Interviewer: The target is a DUF2141 domain-containing protein from Pseudomonadota: MKRSLLILLIAVASDVWAGDLKLNIHGSGMSGKNLYVAVHSIAADFPTRDDKAIKSVIVAKGDVIEHVIQNVPAGEYAVAVFADMNGNGALDSNFVGIPNEPVGVSRDAKGRFGPPKFADAAFKVGDGVTALSIELK

The starting minibinder is: SQEEAQELIKEGMYIAVYELLELKEKGIAEKDVDEIMKEAEKFMKKYRANGYYVDEEIMREFLEIMKKFFDLMEKILQ

Co-folded model of the target and the binder:
Amino acid sequence: MKRSLLILLIAVASDVWAGDLKLNIHGSGMSGKNLYVAVHSIAADFPTRDDKAIKSVIVAKGDVIEHVIQNVPAGEYAVAVFADMNGNGALDSNFVGIPNEPVGVSRDAKGRFGPPKFADAAFKVGDGVTALSIELK
Amino acid sequence: SQEEAQELIKEGMYIAVYELLELKEKGIAEKDVDEIMKEAEKFMKKYRANGYYVDEEIMREFLEIMKKFFDLMEKILQ
């Protein structure tokens, strides 16, 4: 009886560790465009493979957008955002993979010879509000 | 190795095209920029059609494009 109650309490306690993620997204000429937000927890998928990411689509109402993602499980994440300027629902890139549309990632991380790495963009979500700014360029 | 050669081409082409796009946006050396960009795009189509396999011809063509790019950058910085 005591062991079963203890196991139940442990299982319930594990569901308490989640927090809100508040994103302040900055860009130019975005009004009326879809912003695609992907919150990645898998380093190998960041920033382009988003099938397992927490995804959002936001219609920009100007050049400064606040977006809140509620109840993100506690853990380590990196965020990628792009503005879909031509309305095709995908990030357009040229023949060497340079984005043709505004993009940004958490911590404004930059890649040396390509896209930024998860480790450089990574941040932690706890049980409180985690806030960060992302500039699209 | 193939992996090393593939990474070199990927990184070199990314850097070169990035800088050429910056020059084009600023209107600097537009004819030279356009010429190298056209050669770079043609090369990448050939490289992709080759399954991204790096043989002597692919490496030679890559290095020729990189030489043209660096020569242009040297000329601009004078």

Designer: All structures and outcomes here are computed rather than measured, with each effect judged by comparing predicted interfaces.

Interviewer: The first round changes the binder's Tyr14 to Trp. What happens?

Designer: It ranks about level with the parent, so it isn't kept. From helix 1, tyrosine lies against the target's Ile98, Phe113 and Gly114. The larger indole also reaches Gly97 and Pro115, but that extra coverage brings no clear predicted benefit.

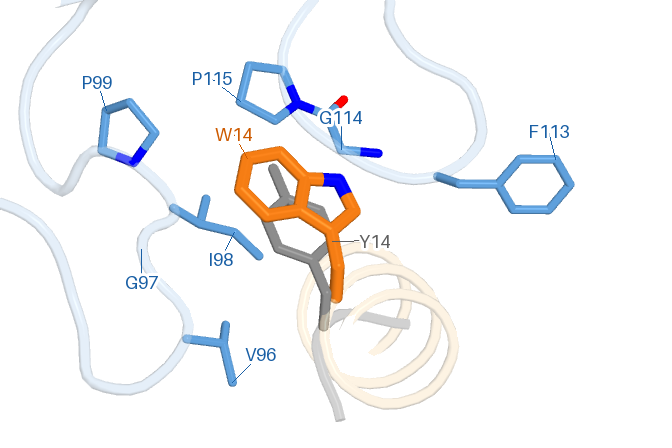
Tyr14 to Trp near target Ile98 and Phe113, with the old side chain gray, the new one orange and target residues blue. In every panel, a dashed line is a polar contact in that particular model; some don't hold up in repeat predictions, and the text doesn't count them.

Interviewer: What about Val17 to Ile with Glu41 to Arg?

Designer: That is a large predicted loss. In the parent, Val17 nestles against the target's Phe95, Val96 and Ile98, while Glu41, on helix 2, also meets Phe95. The variant has no reliable placement on the target. Added bulk or reversed charge could be responsible, and we keep neither change.

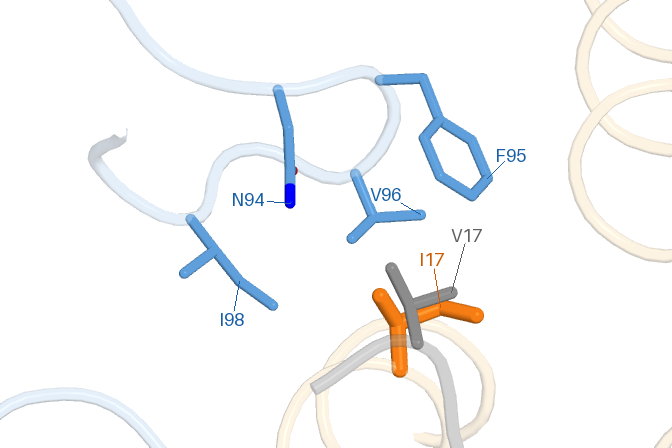
Val17 to Ile, with target Phe95, Val96 and Ile98.

Interviewer: And Tyr14 to Trp together with Ile15 to Gly?

Designer: The pair is predicted to boost binding and becomes the parent. Trp14 adds the target's Pro115 to tyrosine's contacts, while Gly15 gives up isoleucine's contact with Phe113 and only grazes Arg112. Tryptophan alone is neutral, which points to the glycine or the combination. Removing a branched side chain may let the target's loop settle around the indole.

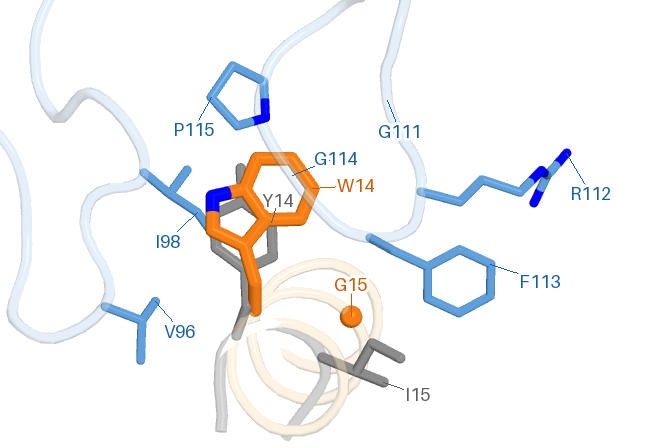
Tyr14 to Trp and Ile15 to Gly, with target Arg112, Phe113 and Pro115.

Interviewer: How do Leu21 to Ile and Glu41 to Met fare?

Designer: They rank far lower and are dropped. Leu21 normally rests on the target's Ile98 and Glu41 on Phe95, but now the complex is uncertain. Isoleucine branches closer to the backbone and methionine removes a charge; this round can't separate those effects.

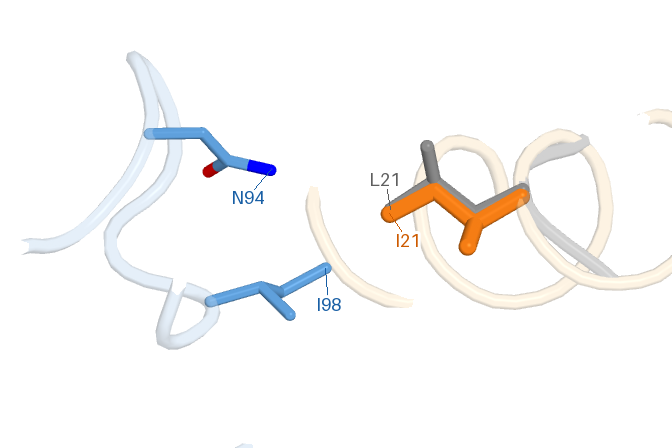
Leu21 to Ile, overlaid on the parent's pose, with target Asn94 and Ile98.

Interviewer: What does Glu41 to Leu do alone?

Designer: It is predicted to diminish binding sharply, so Glu41 stays. Leucine might seem a natural partner for the target's Phe95, yet no convincing binding arrangement emerges. Glutamate apparently offers something beyond a surface for the ring to lean on, though its contacts don't reveal what.

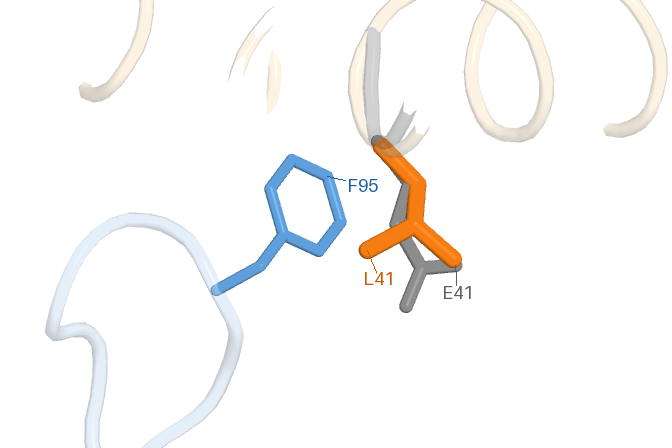
Glu41 to Leu, overlaid on the parent's pose, with target Phe95.

Interviewer: Next come Val17 to Ala and Glu41 to Asp.

Designer: By the model, this variant is much less likely to bind, and we discard it. Its position on the target is unresolved. Both side chains shrink, which could weaken packing around the target's Phe95. Preserving the negative charge isn't enough in this pairing.

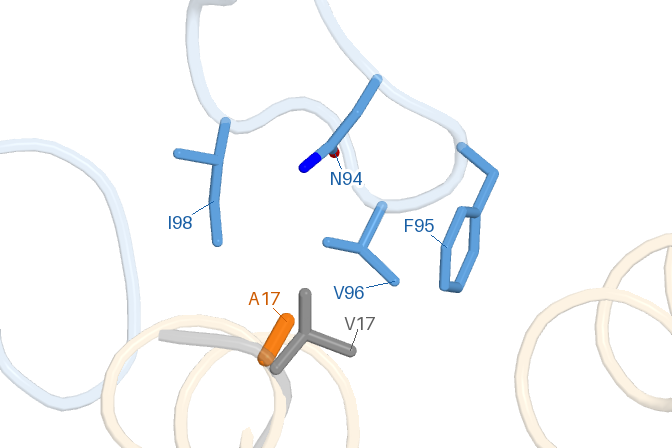
Val17 to Ala, overlaid on the parent's pose, with target Phe95, Val96 and Ile98.

Interviewer: What follows from Glu11 to Tyr and Met37 to Arg?

Designer: A predicted loss, so the parent stands. Tyr11 retains glutamate's contact with the target's Phe113 and adds Gly114. Arg37, on helix 2, still meets Phe95, but puts a charge where methionine offers a nonpolar surface. That may cost something, though either change could be responsible.

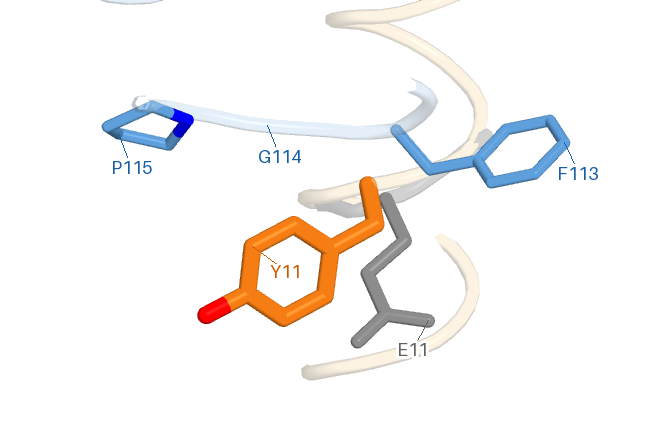
Glu11 to Tyr, with target Phe113, Gly114 and Pro115.

Interviewer: And Leu21 to Met with Arg48 to Pro?

Designer: This underperforms in silico and isn't carried forward. Met21 preserves the contact with the target's Ile98. Pro48 loses arginine's faint touch on Phe95, while the binder's Met44 picks up Val96. Proline lacks a backbone amide hydrogen and could distort helix 2, but its effect isn't isolated.

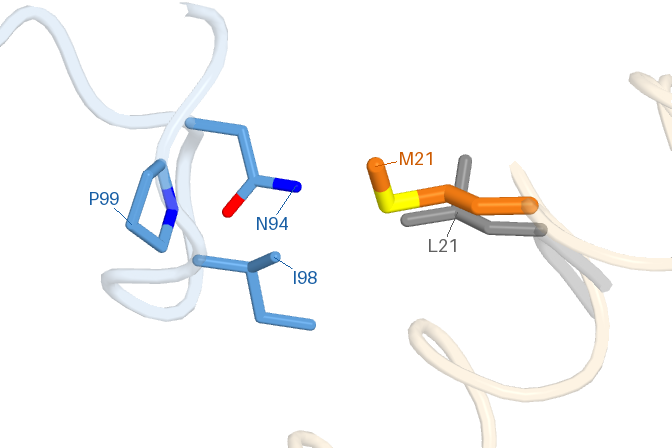
Leu21 to Met, with target Asn94, Ile98 and Pro99.

Interviewer: How about Glu11 to Lys and Glu41 to Ala?

Designer: The design ranks far below the parent, and both glutamates stay. They normally lie against the target's Phe113 and Phe95, respectively. With one charge reversed and the other side chain cut short, the model can't place the binder with confidence.

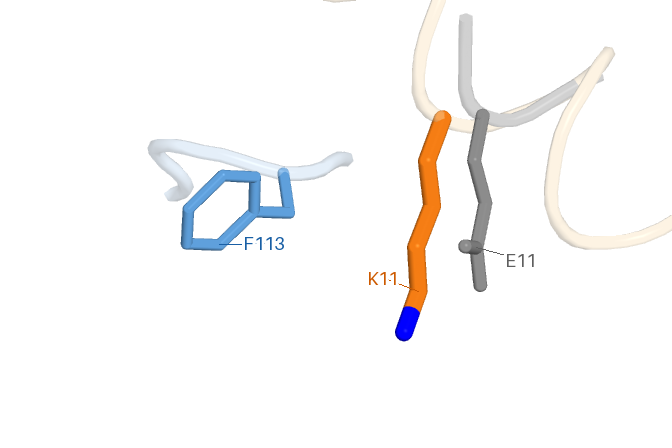
Glu11 to Lys, with target Phe113.

Interviewer: Suppose Glu11 goes to Trp and Trp14 to Phe?

Designer: The predicted loss is large, so we keep neither. Trp11 extends beyond the target's Phe113 to Gly114 and Pro115, while Phe14 holds Ile98, Phe113 and Gly114 but loses Pro115. Reaching that proline from another helical turn seems a poor substitute, although both changes may contribute.

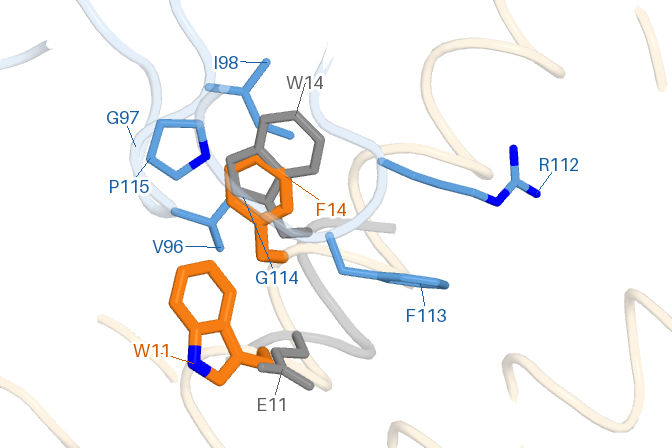
Glu11 to Trp and Trp14 to Phe, with target Ile98, Phe113 and Pro115.

Interviewer: What about Glu41 to Ala by itself?

Designer: It underperforms badly in silico and is set aside. Alanine removes most of the side chain that meets the target's Phe95, and no dependable complex is predicted. This change alone could therefore account for the loss alongside Lys11, leaving lysine's own effect unknown.

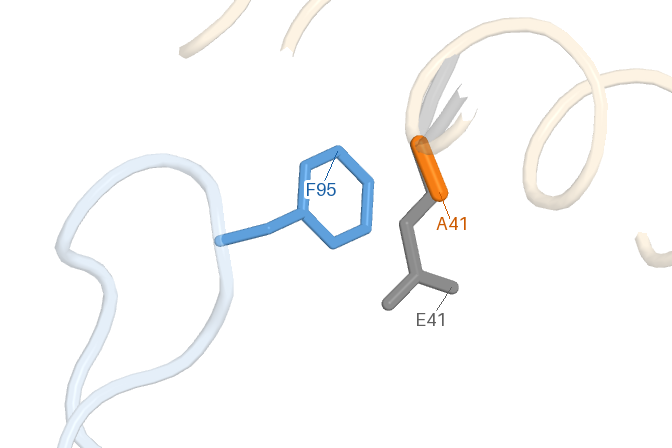
Glu41 to Ala, overlaid on the parent's pose, with target Phe95.

Interviewer: How does Tyr18 to Leu do?

Designer: It ranks higher, giving us a new parent. At this stage, tyrosine only brushes the target's Ile98 and Lys110, whereas leucine sits firmly against Ile98. A compact aliphatic side chain probably fits that isoleucine better than a long, flat ring does.

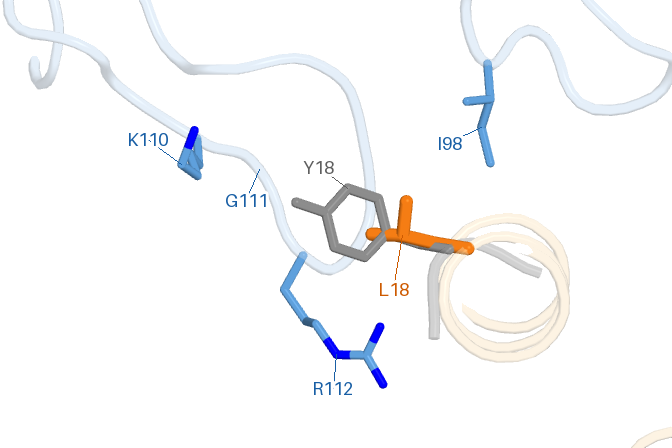
Tyr18 to Leu, with target Ile98, Lys110 and Arg112.

Interviewer: And Phe70 to Leu?

Designer: Predicted binding is essentially unchanged, and Phe70 stays. Neither residue makes lasting contact with the target from this spot on helix 3, which plausibly explains the indifference.

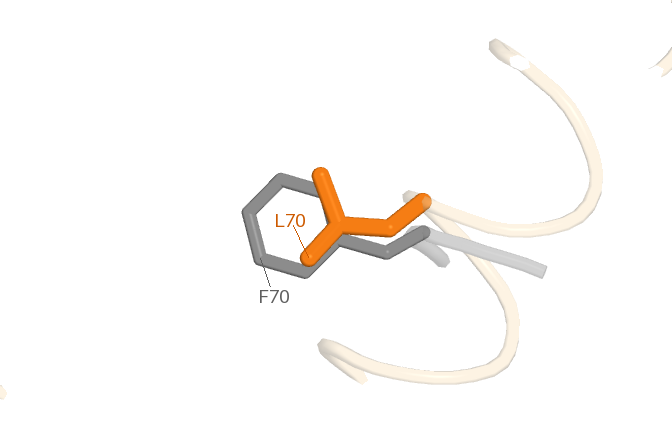
Phe70 to Leu, with no target residue close enough to draw.

Interviewer: What happens with Trp14 to Tyr and Glu19 to Ile?

Designer: The pair is predicted to diminish binding and is dropped. Tyr14 keeps most of tryptophan's contacts, losing the target's Gly97 and gaining Arg112. Ile19, on helix 1, gives up glutamate's salt bridge to Arg112 and has no consistent partner. The smaller ring, the lost bridge or isoleucine itself could matter.

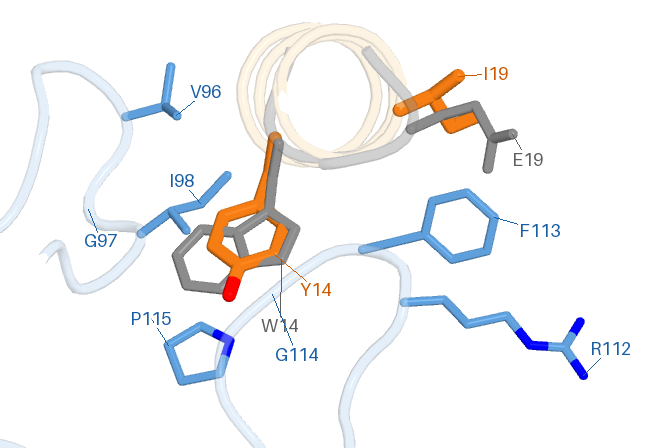
Trp14 to Tyr and Glu19 to Ile, with target Gly97, Arg112 and Phe113.

Interviewer: Then Met13 to Lys with Leu18 to Ile?

Designer: The model makes this far less likely to bind, so the parent remains. Met13 normally skims the target's Val96 and Leu18 leans on Ile98, but the variant finds no clear footing. A charge near valine or altered branching near isoleucine might disturb that hydrophobic patch.

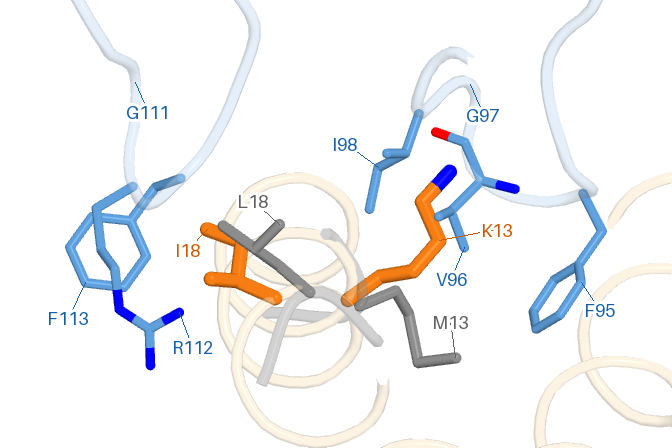
Met13 to Lys and Leu18 to Ile, overlaid on the parent's pose, with target Val96 and Ile98.

Interviewer: What does Trp14 to His give?

Designer: A steep predicted loss, so tryptophan stays. The indole spans two target loops, touching Gly97 and Ile98 on one and Phe113 through Pro115 on the other. With histidine, the binding geometry becomes uncertain. Its smaller, more polar ring probably can't cover that nonpolar surface.

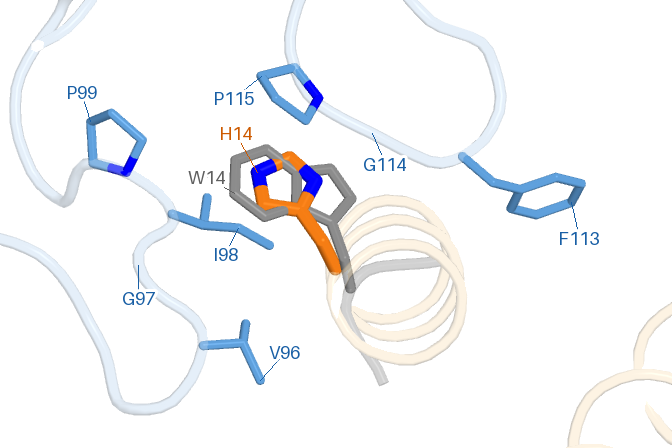
Trp14 to His, with target Gly97, Ile98, Phe113 and Pro115.

Interviewer: How about Glu4 to Ala and Glu19 to Ala?

Designer: Together they outperform the parent in silico, and both are carried forward. Position 4, early in helix 1, stays clear of the target either way. Ala19 trades the salt bridge with the target's Arg112 for a glancing contact, so that bridge appears dispensable. The contacts don't explain the gain; alanine's preference for helices might help at either position.

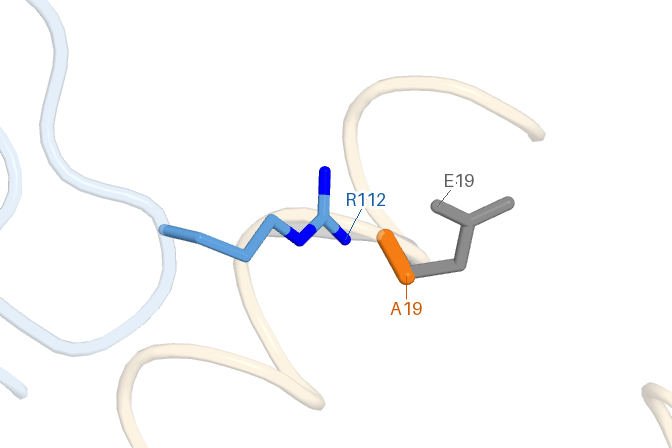
Glu19 to Ala, with target Arg112.

Interviewer: And Glu22 to Val with Glu41 to Tyr?

Designer: This ranks much lower and isn't kept. In the parent, Glu22 on helix 1 forms a salt bridge with the target's Arg112, which valine can't do, and Glu41 meets Phe95. The variant has no trustworthy docked structure. Since other replacements of Glu41 suffice for such a loss, we can't tell how much the bridge matters.

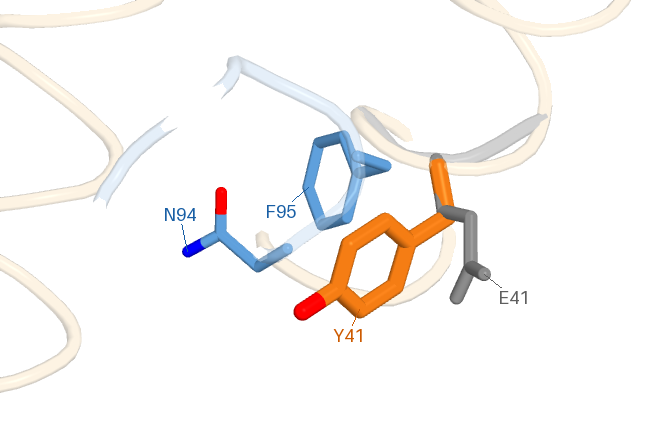
Glu41 to Tyr, overlaid on the parent's pose, with target Asn94 and Phe95.

Interviewer: What about Glu11 to Tyr with Leu18 to Ile?

Designer: They are predicted to diminish binding greatly, and we keep neither. Tyr11 meets the target's Phe113, just as glutamate does. Ile18 retains Ile98 but loses leucine's contact with Arg112. Branching near the backbone may limit its reach, though both changes also appear in earlier losing pairs, so neither can be singled out.

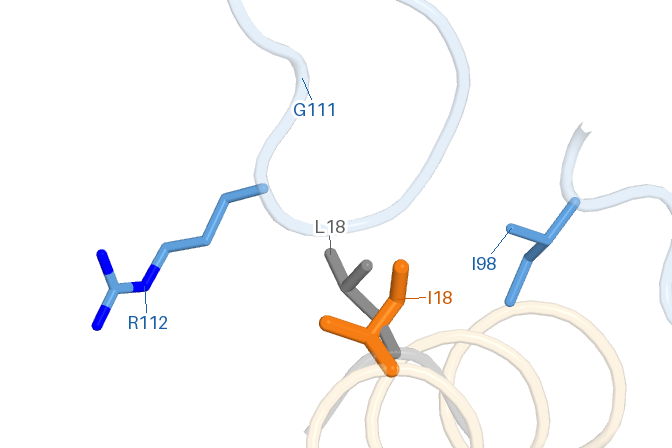
Leu18 to Ile, with target Ile98, Gly111 and Arg112.

Interviewer: Which design comes out best overall?

Designer: The one carrying Glu4 to Ala, Tyr14 to Trp, Ile15 to Gly, Tyr18 to Leu and Glu19 to Ala. It ranks far above the start, with a confidently predicted interface.

Its sequence is: SQEAAQELIKEGMWGAVLALLELKEKGIAEKDVDEIMKEAEKFMKKYRANGYYVDEEIMREFLEIMKKFFDLMEKILQ

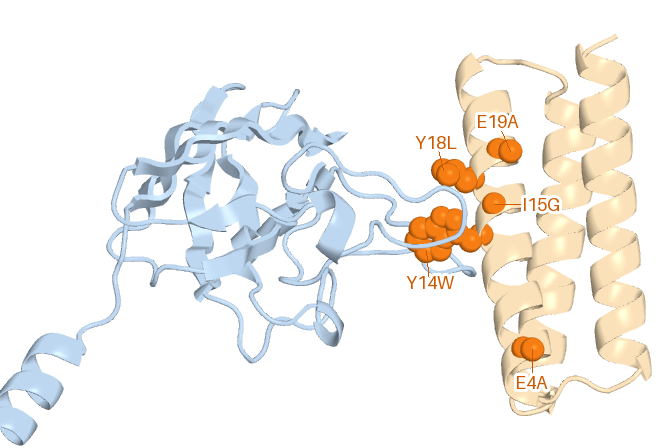
The final complex, with the target pale blue, the binder pale orange and side chains that differ from the start as orange spheres.

Interviewer: So what does this target want from a binder?

Designer: The predictions favor close, mostly nonpolar packing against two target loops. On the binder's helix 1, that means a broad tryptophan at 14 spanning Ile98 and Phe113 through Pro115, paired with glycine at 15. Aliphatic Val17, Leu18 and Leu21 gather around the target's Ile98, and leucine does better than tyrosine at 18. The binder's Glu11 rests on the target's Phe113, and Glu22 pairs with Arg112, though neither is tested alone. Alanines at 4 and 19 are favored as a pair.

On helix 2, Met37, Ala40, Glu41 and Met44 surround the target's Phe95. Keep Glu41, since every variant replacing it shows a large predicted loss, and avoid histidine at 14. Isoleucine at 17, 18 or 21, aromatics at 11, arginine at 37 and proline at 48 also merit caution, although the predictions against them come only from paired changes.